The target was a SnoaL-like domain-containing protein from Paracoccaceae.

Target sequence: MRLLNKDEIVKLANSYAKAWTAHDGAAVAGHFADHGTAEVNGAEPVKGHAAIAELTTALFEMFADLHMMCDDIRISGHNAVVTWTFYGHHADNAKFAKISGWEEWTLTDDLKIARSRRWYDPEDLIEQCGEAAAQMN

Starting nanobody, numbered sequentially: QVQLVESGGGLVQPGGSLRLSCAASGSSFSIFSMGWYRQAPGEQRESVASMTSSGTPFYADSVKGRFTISRDNAKNTVALQMNSLKPEDTAVYYCHALFIEGFRPTHYWGQGTQVTVSS

Modelled complex:
Amino acid sequence: MRLLNKDEIVKLANSYAKAWTAHDGAAVAGHFADHGTAEVNGAEPVKGHAAIAELTTALFEMFADLHMMCDDIRISGHNAVVTWTFYGHHADNAKFAKISGWEEWTLTDDLKIARSRRWYDPEDLIEQCGEAAAQMN
Amino acid sequence: QVQLVESGGGLVQPGGSLRLSCAASGSSFSIFSMGWYRQAPGEQRESVASMTSSGTPFYADSVKGRFTISRDNAKNTVALQMNSLKPEDTAVYYCHALFIEGFRPTHYWGQGTQVTVSS
């Protein structure tokens, strides 16, 4: 197992945030290993570039102006924790949301994300985007 | 709640074709990302192809150029045309629906249909 350079991991995090902000689901997925997994709030993980790109693109369709900021990163060996902030407007009701959370990474020797576990507080999102009245029509 | 029912699996020779279909019942088919996963014995379930609600398709590298996903929102169906089949395509194929509510993905699965590619 190769020792990873911390500066290279920081570059990976910045590239990742840039892909999210560019709304490029394929580019986001390209940061993952070929069989990499992504998990959100303990839901069933998705695996592989196609599934990760699908998940990410579905999110962009819900928040067309979504921005991701990488706020901080903690690195130990092949593990990293990135704290992030996402913000944007919900497509259906135009309500603004700004959610902070983190993403836990296990990295491969060639600086790809082998496993990602994302967490944020869903109650915070509900309070901001609300339970905007879902009206028929 | 969405229910997914696959059809079209079977036994086919290498180089052959199959078309899988998935009928969805329940509310709001048009807002789901729809797709297909497969699972071979002893392996994890993996995405094969998907199409977001806006019609953007994604394919696993191993099937690009051979498989084509399509969806019909009026009939609440998603289909997978599988051409040039290889023995390594042998697996149970699952219809999959993805819904995002409050940034959280929710996954819905069919019961699966067997595809066997063998002489």

The structures and binding effects that follow, however plausible, were computed and never measured.

## Phe103→Trp

We began in the binder's CDR3, where Phe103 lay against target Leu59, Phe63, Phe86 and Tyr120. Modelled in complex with the target, the Phe103→Trp mutant was seemingly a stronger binder, and it became the working design. Tryptophan kept those neighbours, reached target Met62 and Leu66, and made a backbone hydrogen bond to Tyr120. The larger ring probably filled this hydrophobic pocket more fully.

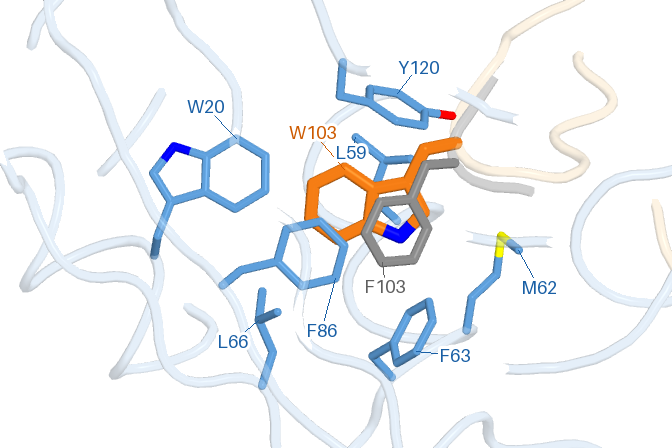
Phe103→Trp among target Leu59, Met62, Phe63 and Tyr120, with the old side chain gray, the new one orange and target residues blue. Here and below, any dashes link polar atoms that lie close in one sampled model; the discussion ignores those that don't recur across predictions.

## Arg104→Pro

Next door, Arg104 only grazed target Asn41 and Tyr120. When Arg104→Pro was introduced, predicted binding was greatly weakened. Proline found no steady partner, the binder shifted, and its Gly102 lost a hydrogen bond to target Tyr120. The rigid ring may have distorted the loop.

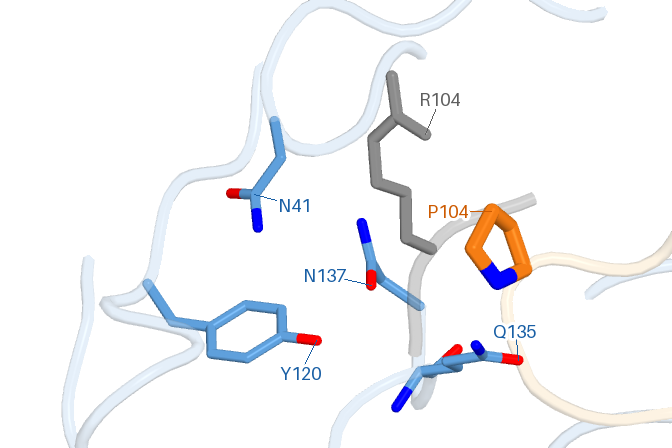
Arg104→Pro with target Asn41 and Tyr120.

## Glu101→Arg

Also in CDR3, Glu101 rested on target Ala134. The prediction was that Glu101→Arg left binding essentially unchanged, so it was not kept. Arginine simply leaned on target Ala133 instead, suggesting that charge mattered little here.

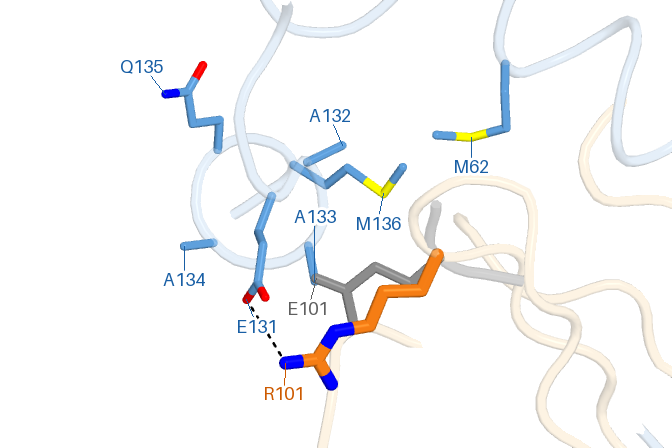
Glu101→Arg near target Ala133 and Ala134.

## Gly102→Asp

The binder's Gly102 hydrogen-bonded through its backbone to target Tyr120. So, the Gly102→Asp mutant versus the working design: the mutant was predicted to bind far more weakly. Aspartate kept that bond and touched target Ile126, but probably brought negative charge too near target Glu123 and Glu131.

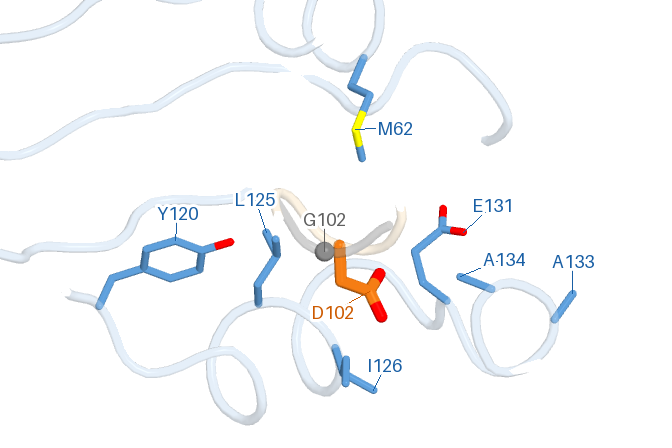
Gly102→Asp near target Tyr120, Ile126 and Glu131.

## Gly102→Arg

The Gly102→Arg mutant replaced the same glycine, with its backbone bond to target Tyr120. Toward the target, it was the stronger binder in the model, and it became the working design. Arginine formed salt bridges with target Glu123 and Glu131, bonded to Glu131 through its backbone, and lay against Ile126. Since aspartate had also reached Ile126, complementary charge was the likely difference.

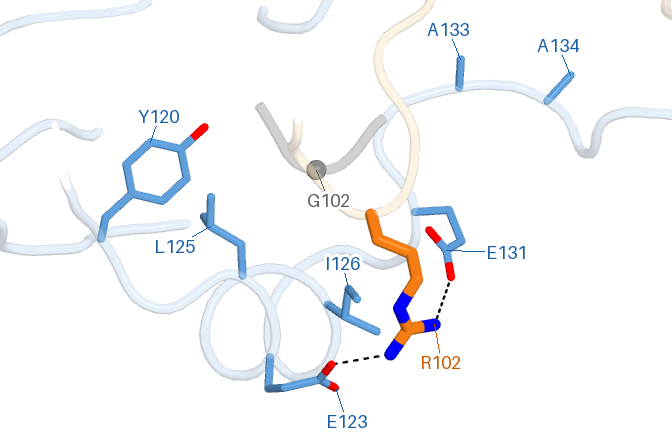
Gly102→Arg with target Glu123, Ile126 and Glu131.

## Phe29→Ser

Over in CDR1, Phe29 had no steady contact with the target. Phe29→Ser rendered the binder less potent in predicted binding, and was dropped. Serine just brushed target Gln135, while binder Ser47, Ser50 and Thr52 lost packing against the target's Ala51, Glu54 and Thr57. Perhaps phenylalanine had been supporting the binder's own loop structure.

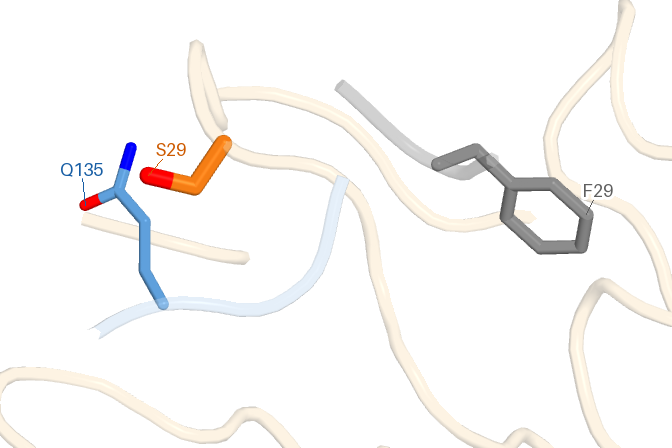
Phe29→Ser near target Gln135, with the old binder laid onto the new pose.

## Ser54→Arg

In CDR2, Ser54 hydrogen-bonded to target Glu61. The modelled Ser54→Arg mutant appeared to be a weaker binder, and was set aside. Arginine lay along Glu61, bonded to its backbone and formed a salt bridge with target Asp92. These attractive contacts did not explain the loss; a new salt bridge was evidently no guarantee.

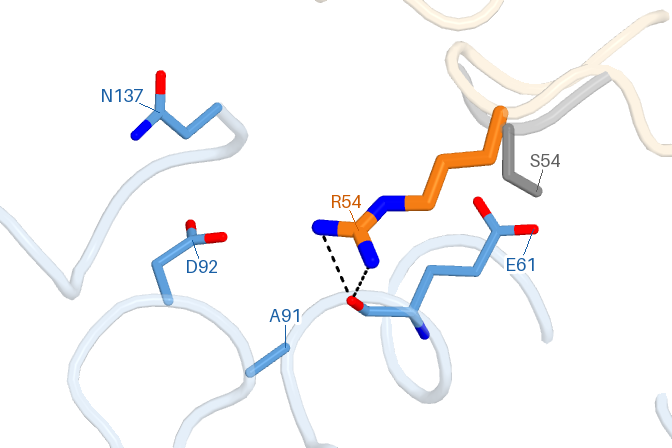
Ser54→Arg with target Glu61 and Asp92.

## Ser53→Asn, Trp103→Phe and His107→Gln

This mutant combined Ser53→Asn in CDR2 with Trp103→Phe and His107→Gln in CDR3. Ser53 had skimmed target Glu61, and His107 had bonded to the backbone of target Glu44. Trp103 by now lay among target Met62, Phe63, Tyr120, Leu125, Ile126 and their neighbours.

When these mutations were introduced, predicted binding improved, giving a new working design. Asn53 made only glancing contacts, and Gln107 bonded to the backbones of target Glu44 and Pro45. Phe103 kept much of the hydrophobic packing and paired its backbone with target Ala134. Elsewhere, binder Ile31, Tyr37 and Glu46 gained contacts with target Asn137, Ala51 and His35, respectively. No single mutation could take the credit, so phenylalanine had not been shown to beat tryptophan.

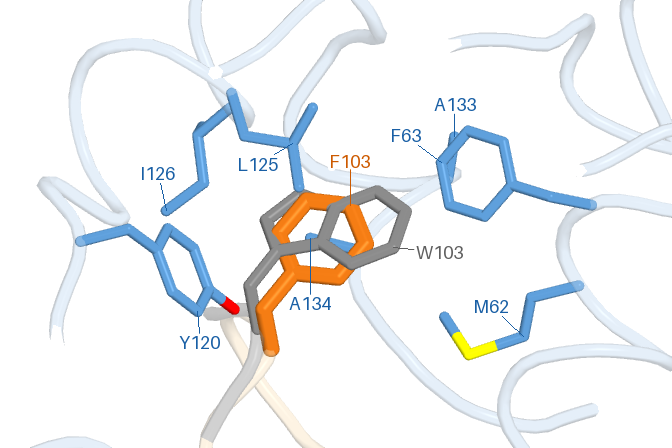
Trp103→Phe among target Met62, Phe63, Leu125, Ile126 and Ala134.

## Ser33→Asp

In CDR1, Ser33 sat against target Glu54 and hydrogen-bonded to it. The expectation from the model was that Ser33→Asp severely weakened binding. No reliable pose emerged. Most likely, replacing a hydroxyl with a carboxylate had turned a hydrogen bond into charge repulsion.

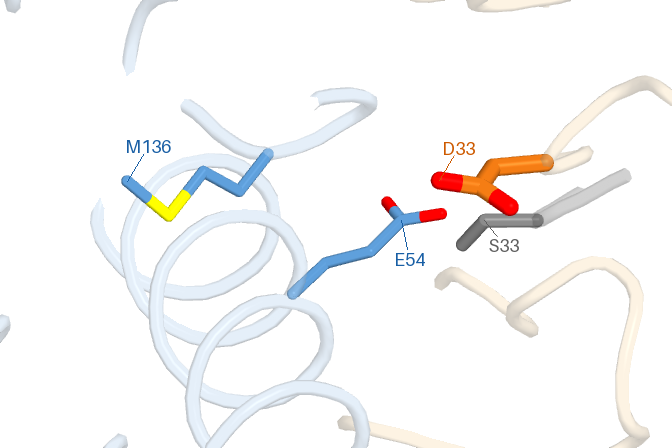
Ser33→Asp with target Glu54 and Met136.

## Ser50→Leu

In CDR2, Ser50 bonded to the backbone of target Ala50 and touched Glu54. So, Ser50→Leu versus the working design: the mutant's computed binding was much weaker. Leucine contacted target Ala50, Ala51 and Glu54 but could not make the hydrogen bond, and binder Ile31, Tyr37 and Glu46 lost their recently gained contacts. This close approach to a target helix seemed to need something small and polar.

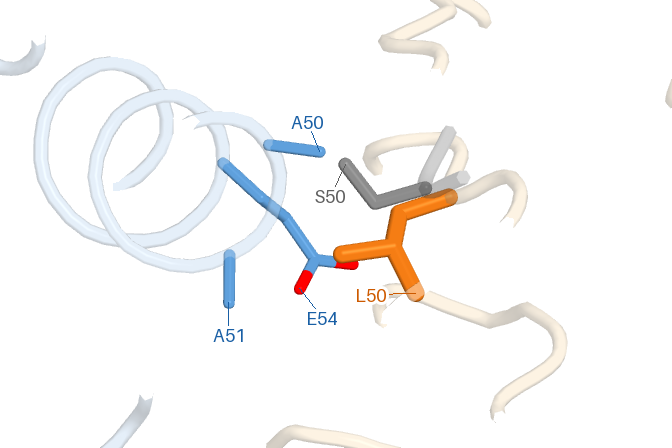
Ser50→Leu against target Ala50, Ala51 and Glu54.

## Leu98→Phe, Glu101→Asp and Phe103→Ile

The next mutant carried Leu98→Phe, Glu101→Asp and Phe103→Ile, all in CDR3. Leu98 had rested on target Glu54 and Leu55, Glu101 on Gln135, and Phe103 in the hydrophobic patch around Met62. Toward the target, this was predicted to be by far the weaker binder. It could not be placed with confidence. Crowding at 98 or losing the ring at 103 might have been responsible, but neither was isolated.

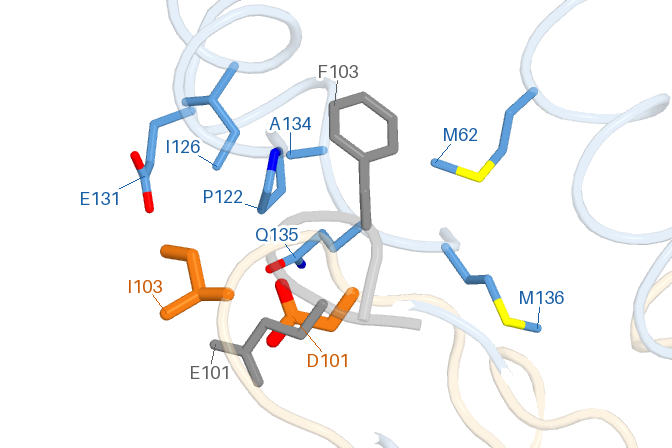
Phe103→Ile and Glu101→Asp near target Met62, Ile126 and Gln135, with the mutant laid onto the earlier design's pose.

## Ser50→Asn, His96→Tyr and Leu98→Asn

Here Ser50→Asn in CDR2 joined His96→Tyr and Leu98→Asn in CDR3. All the old residues touched target Glu54, His96 only faintly; Ser50 also bonded to target Ala50, and Leu98 met Leu55. Together, the mutations rendered the binder far less potent in predicted binding. The model settled on no trustworthy pose. Added bulk at 50 and 96, or lost hydrophobic packing at 98, could each have contributed.

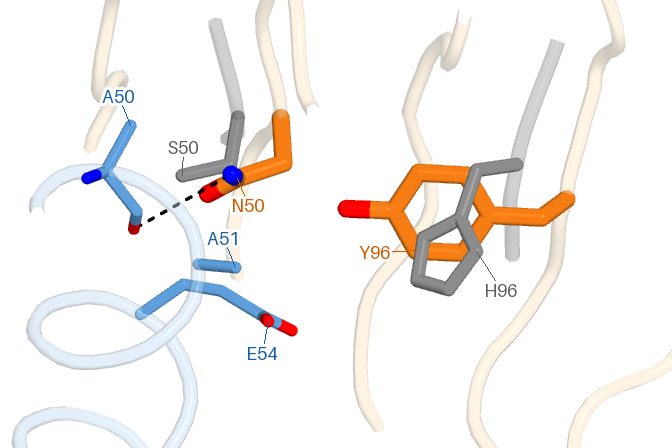
Ser50→Asn and His96→Tyr near target Ala50, Ala51 and Glu54.

## Thr56→Asp, Phe58→Trp and Phe103→Leu

Thr56→Asp and Phe58→Trp in CDR2 came with Phe103→Leu in CDR3. Thr56 had grazed target Glu61, Phe58 had covered target Ala50, Ala53, Glu54 and Thr57, and Phe103 had occupied its hydrophobic patch. Modelled with the target, this mutant was seemingly a much weaker binder. The pose moved: Asp56 had no stable contact, Trp58 retained only target Ala50, and Leu103 lay on target Ala58 and Leu59. Disrupted packing at both aromatic positions was a plausible cause, though blame could not be divided.

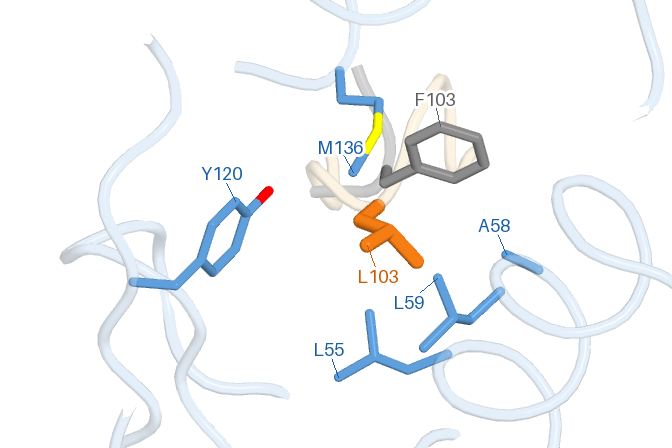
Phe103→Leu near target Ala58 and Leu59, with the old binder laid onto the new pose.

## Arg104→Lys

Back in CDR3, Arg104 now leaned on target Ala43. When Arg104→Lys was introduced, predicted binding stayed about the same, and the working design stood. Lysine made the same contact. Taken with the proline result, this suggested that backbone freedom mattered more than arginine's particular tip.

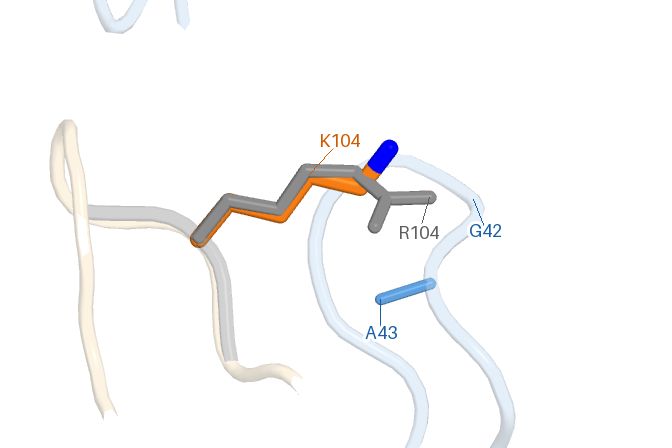
Arg104→Lys beside target Gly42 and Ala43.

## Thr52→Ala, Phe103→Met and Pro105→Ser

This mutant paired Thr52→Ala in CDR2 with Phe103→Met and Pro105→Ser in CDR3. Thr52 had touched target Thr57 and bonded to Glu61, Phe103 had nestled by target Met62 and Phe63, and Pro105 had sat on target Val40, Ala43 and Leu55. The computed verdict was that the combination greatly weakened binding. No dependable pose was found. A hydroxyl, an aromatic ring and a loop-stiffening proline had gone at once, and any might have mattered.

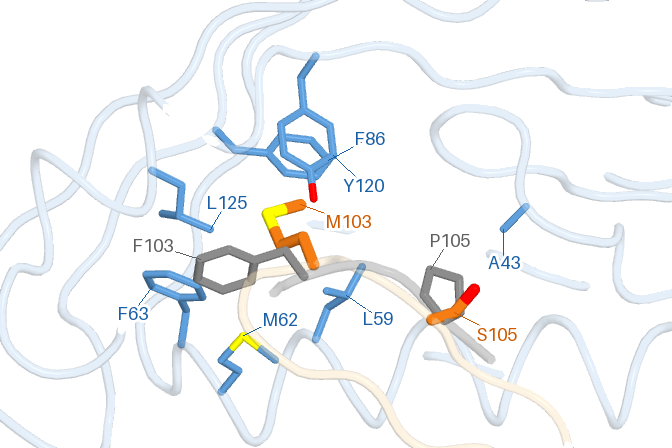
Phe103→Met and Pro105→Ser near target Ala43, Met62 and Phe63.

## Ser54→Arg, Phe103→Tyr and Gln107→Phe

Ser54→Arg in CDR2 returned, alongside Phe103→Tyr and Gln107→Phe in CDR3. Ser54 had bonded to target Glu61, Phe103 had lain in its patch, and Gln107 had bonded to the backbones of target Glu44 and Pro45. So, this mutant versus the working design: it was predicted to bind more weakly. Tyr103 preserved most of the packing, but Arg54 merely rested on Glu61 and Phe107 on target Val46. The lost hydrogen bonds may have been costly, and Arg54 had already fared worse alone, so tyrosine's own effect remained open.

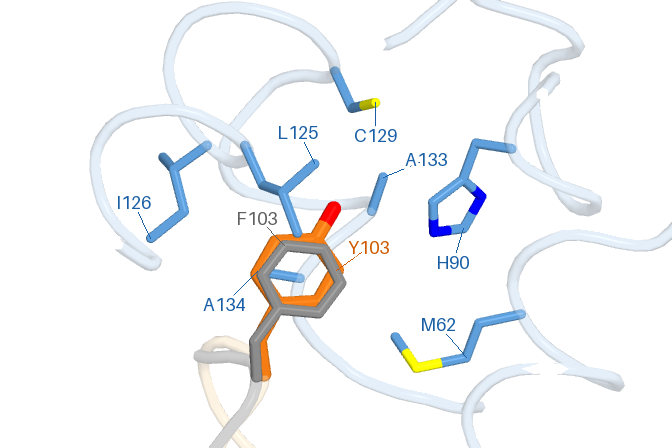
Phe103→Tyr among target Met62, Leu125, Ile126 and Ala134.

## What the predictions favored

The best design carried Ser53→Asn, Gly102→Arg and His107→Gln, with position 103 back to phenylalanine. It had a confidently modelled interface and was predicted to bind far better than the start.

Final sequence: QVQLVESGGGLVQPGGSLRLSCAASGSSFSIFSMGWYRQAPGEQRESVASMTNSGTPFYADSVKGRFTISRDNAKNTVALQMNSLKPEDTAVYYCHALFIERFRPTQYWGQGTQVTVSS

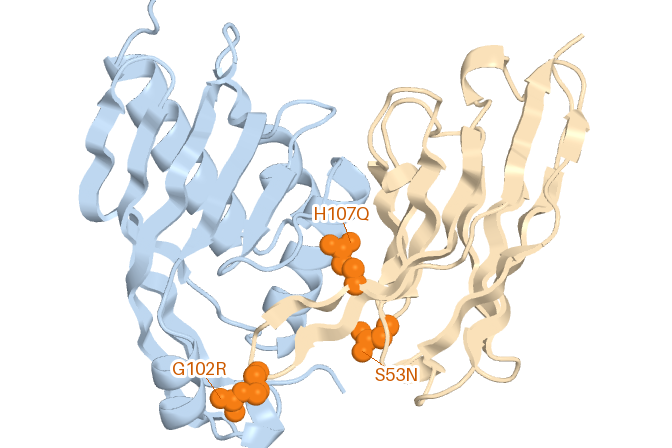
The final complex, with the target pale blue, the binder pale orange and side chains that differ from the start as orange spheres.

In the binder's CDR3, the predictions favored a positive charge at 102, facing target Glu123 and Glu131, and an aromatic ring at 103, against target Met62, Phe63, Leu125 and Ile126. Along the target helix from Ala50 to Glu61, they favored small hydroxyl-bearing residues at binder positions 33, 50 and 54. Binder Thr52, Phe58, Leu98 and Pro105 also carried the interface, and Gln107 supplied hydrogen bonds to the target's backbone, though these were only ever changed in combination.

Binder position 101 tolerated a charge reversal, and 104 accepted lysine. The predictions argued against acids at 33 or 102, bulk at 50, arginine at 54, proline at 104, and trading Phe29 for serine, even though that ring had no steady hold on the target.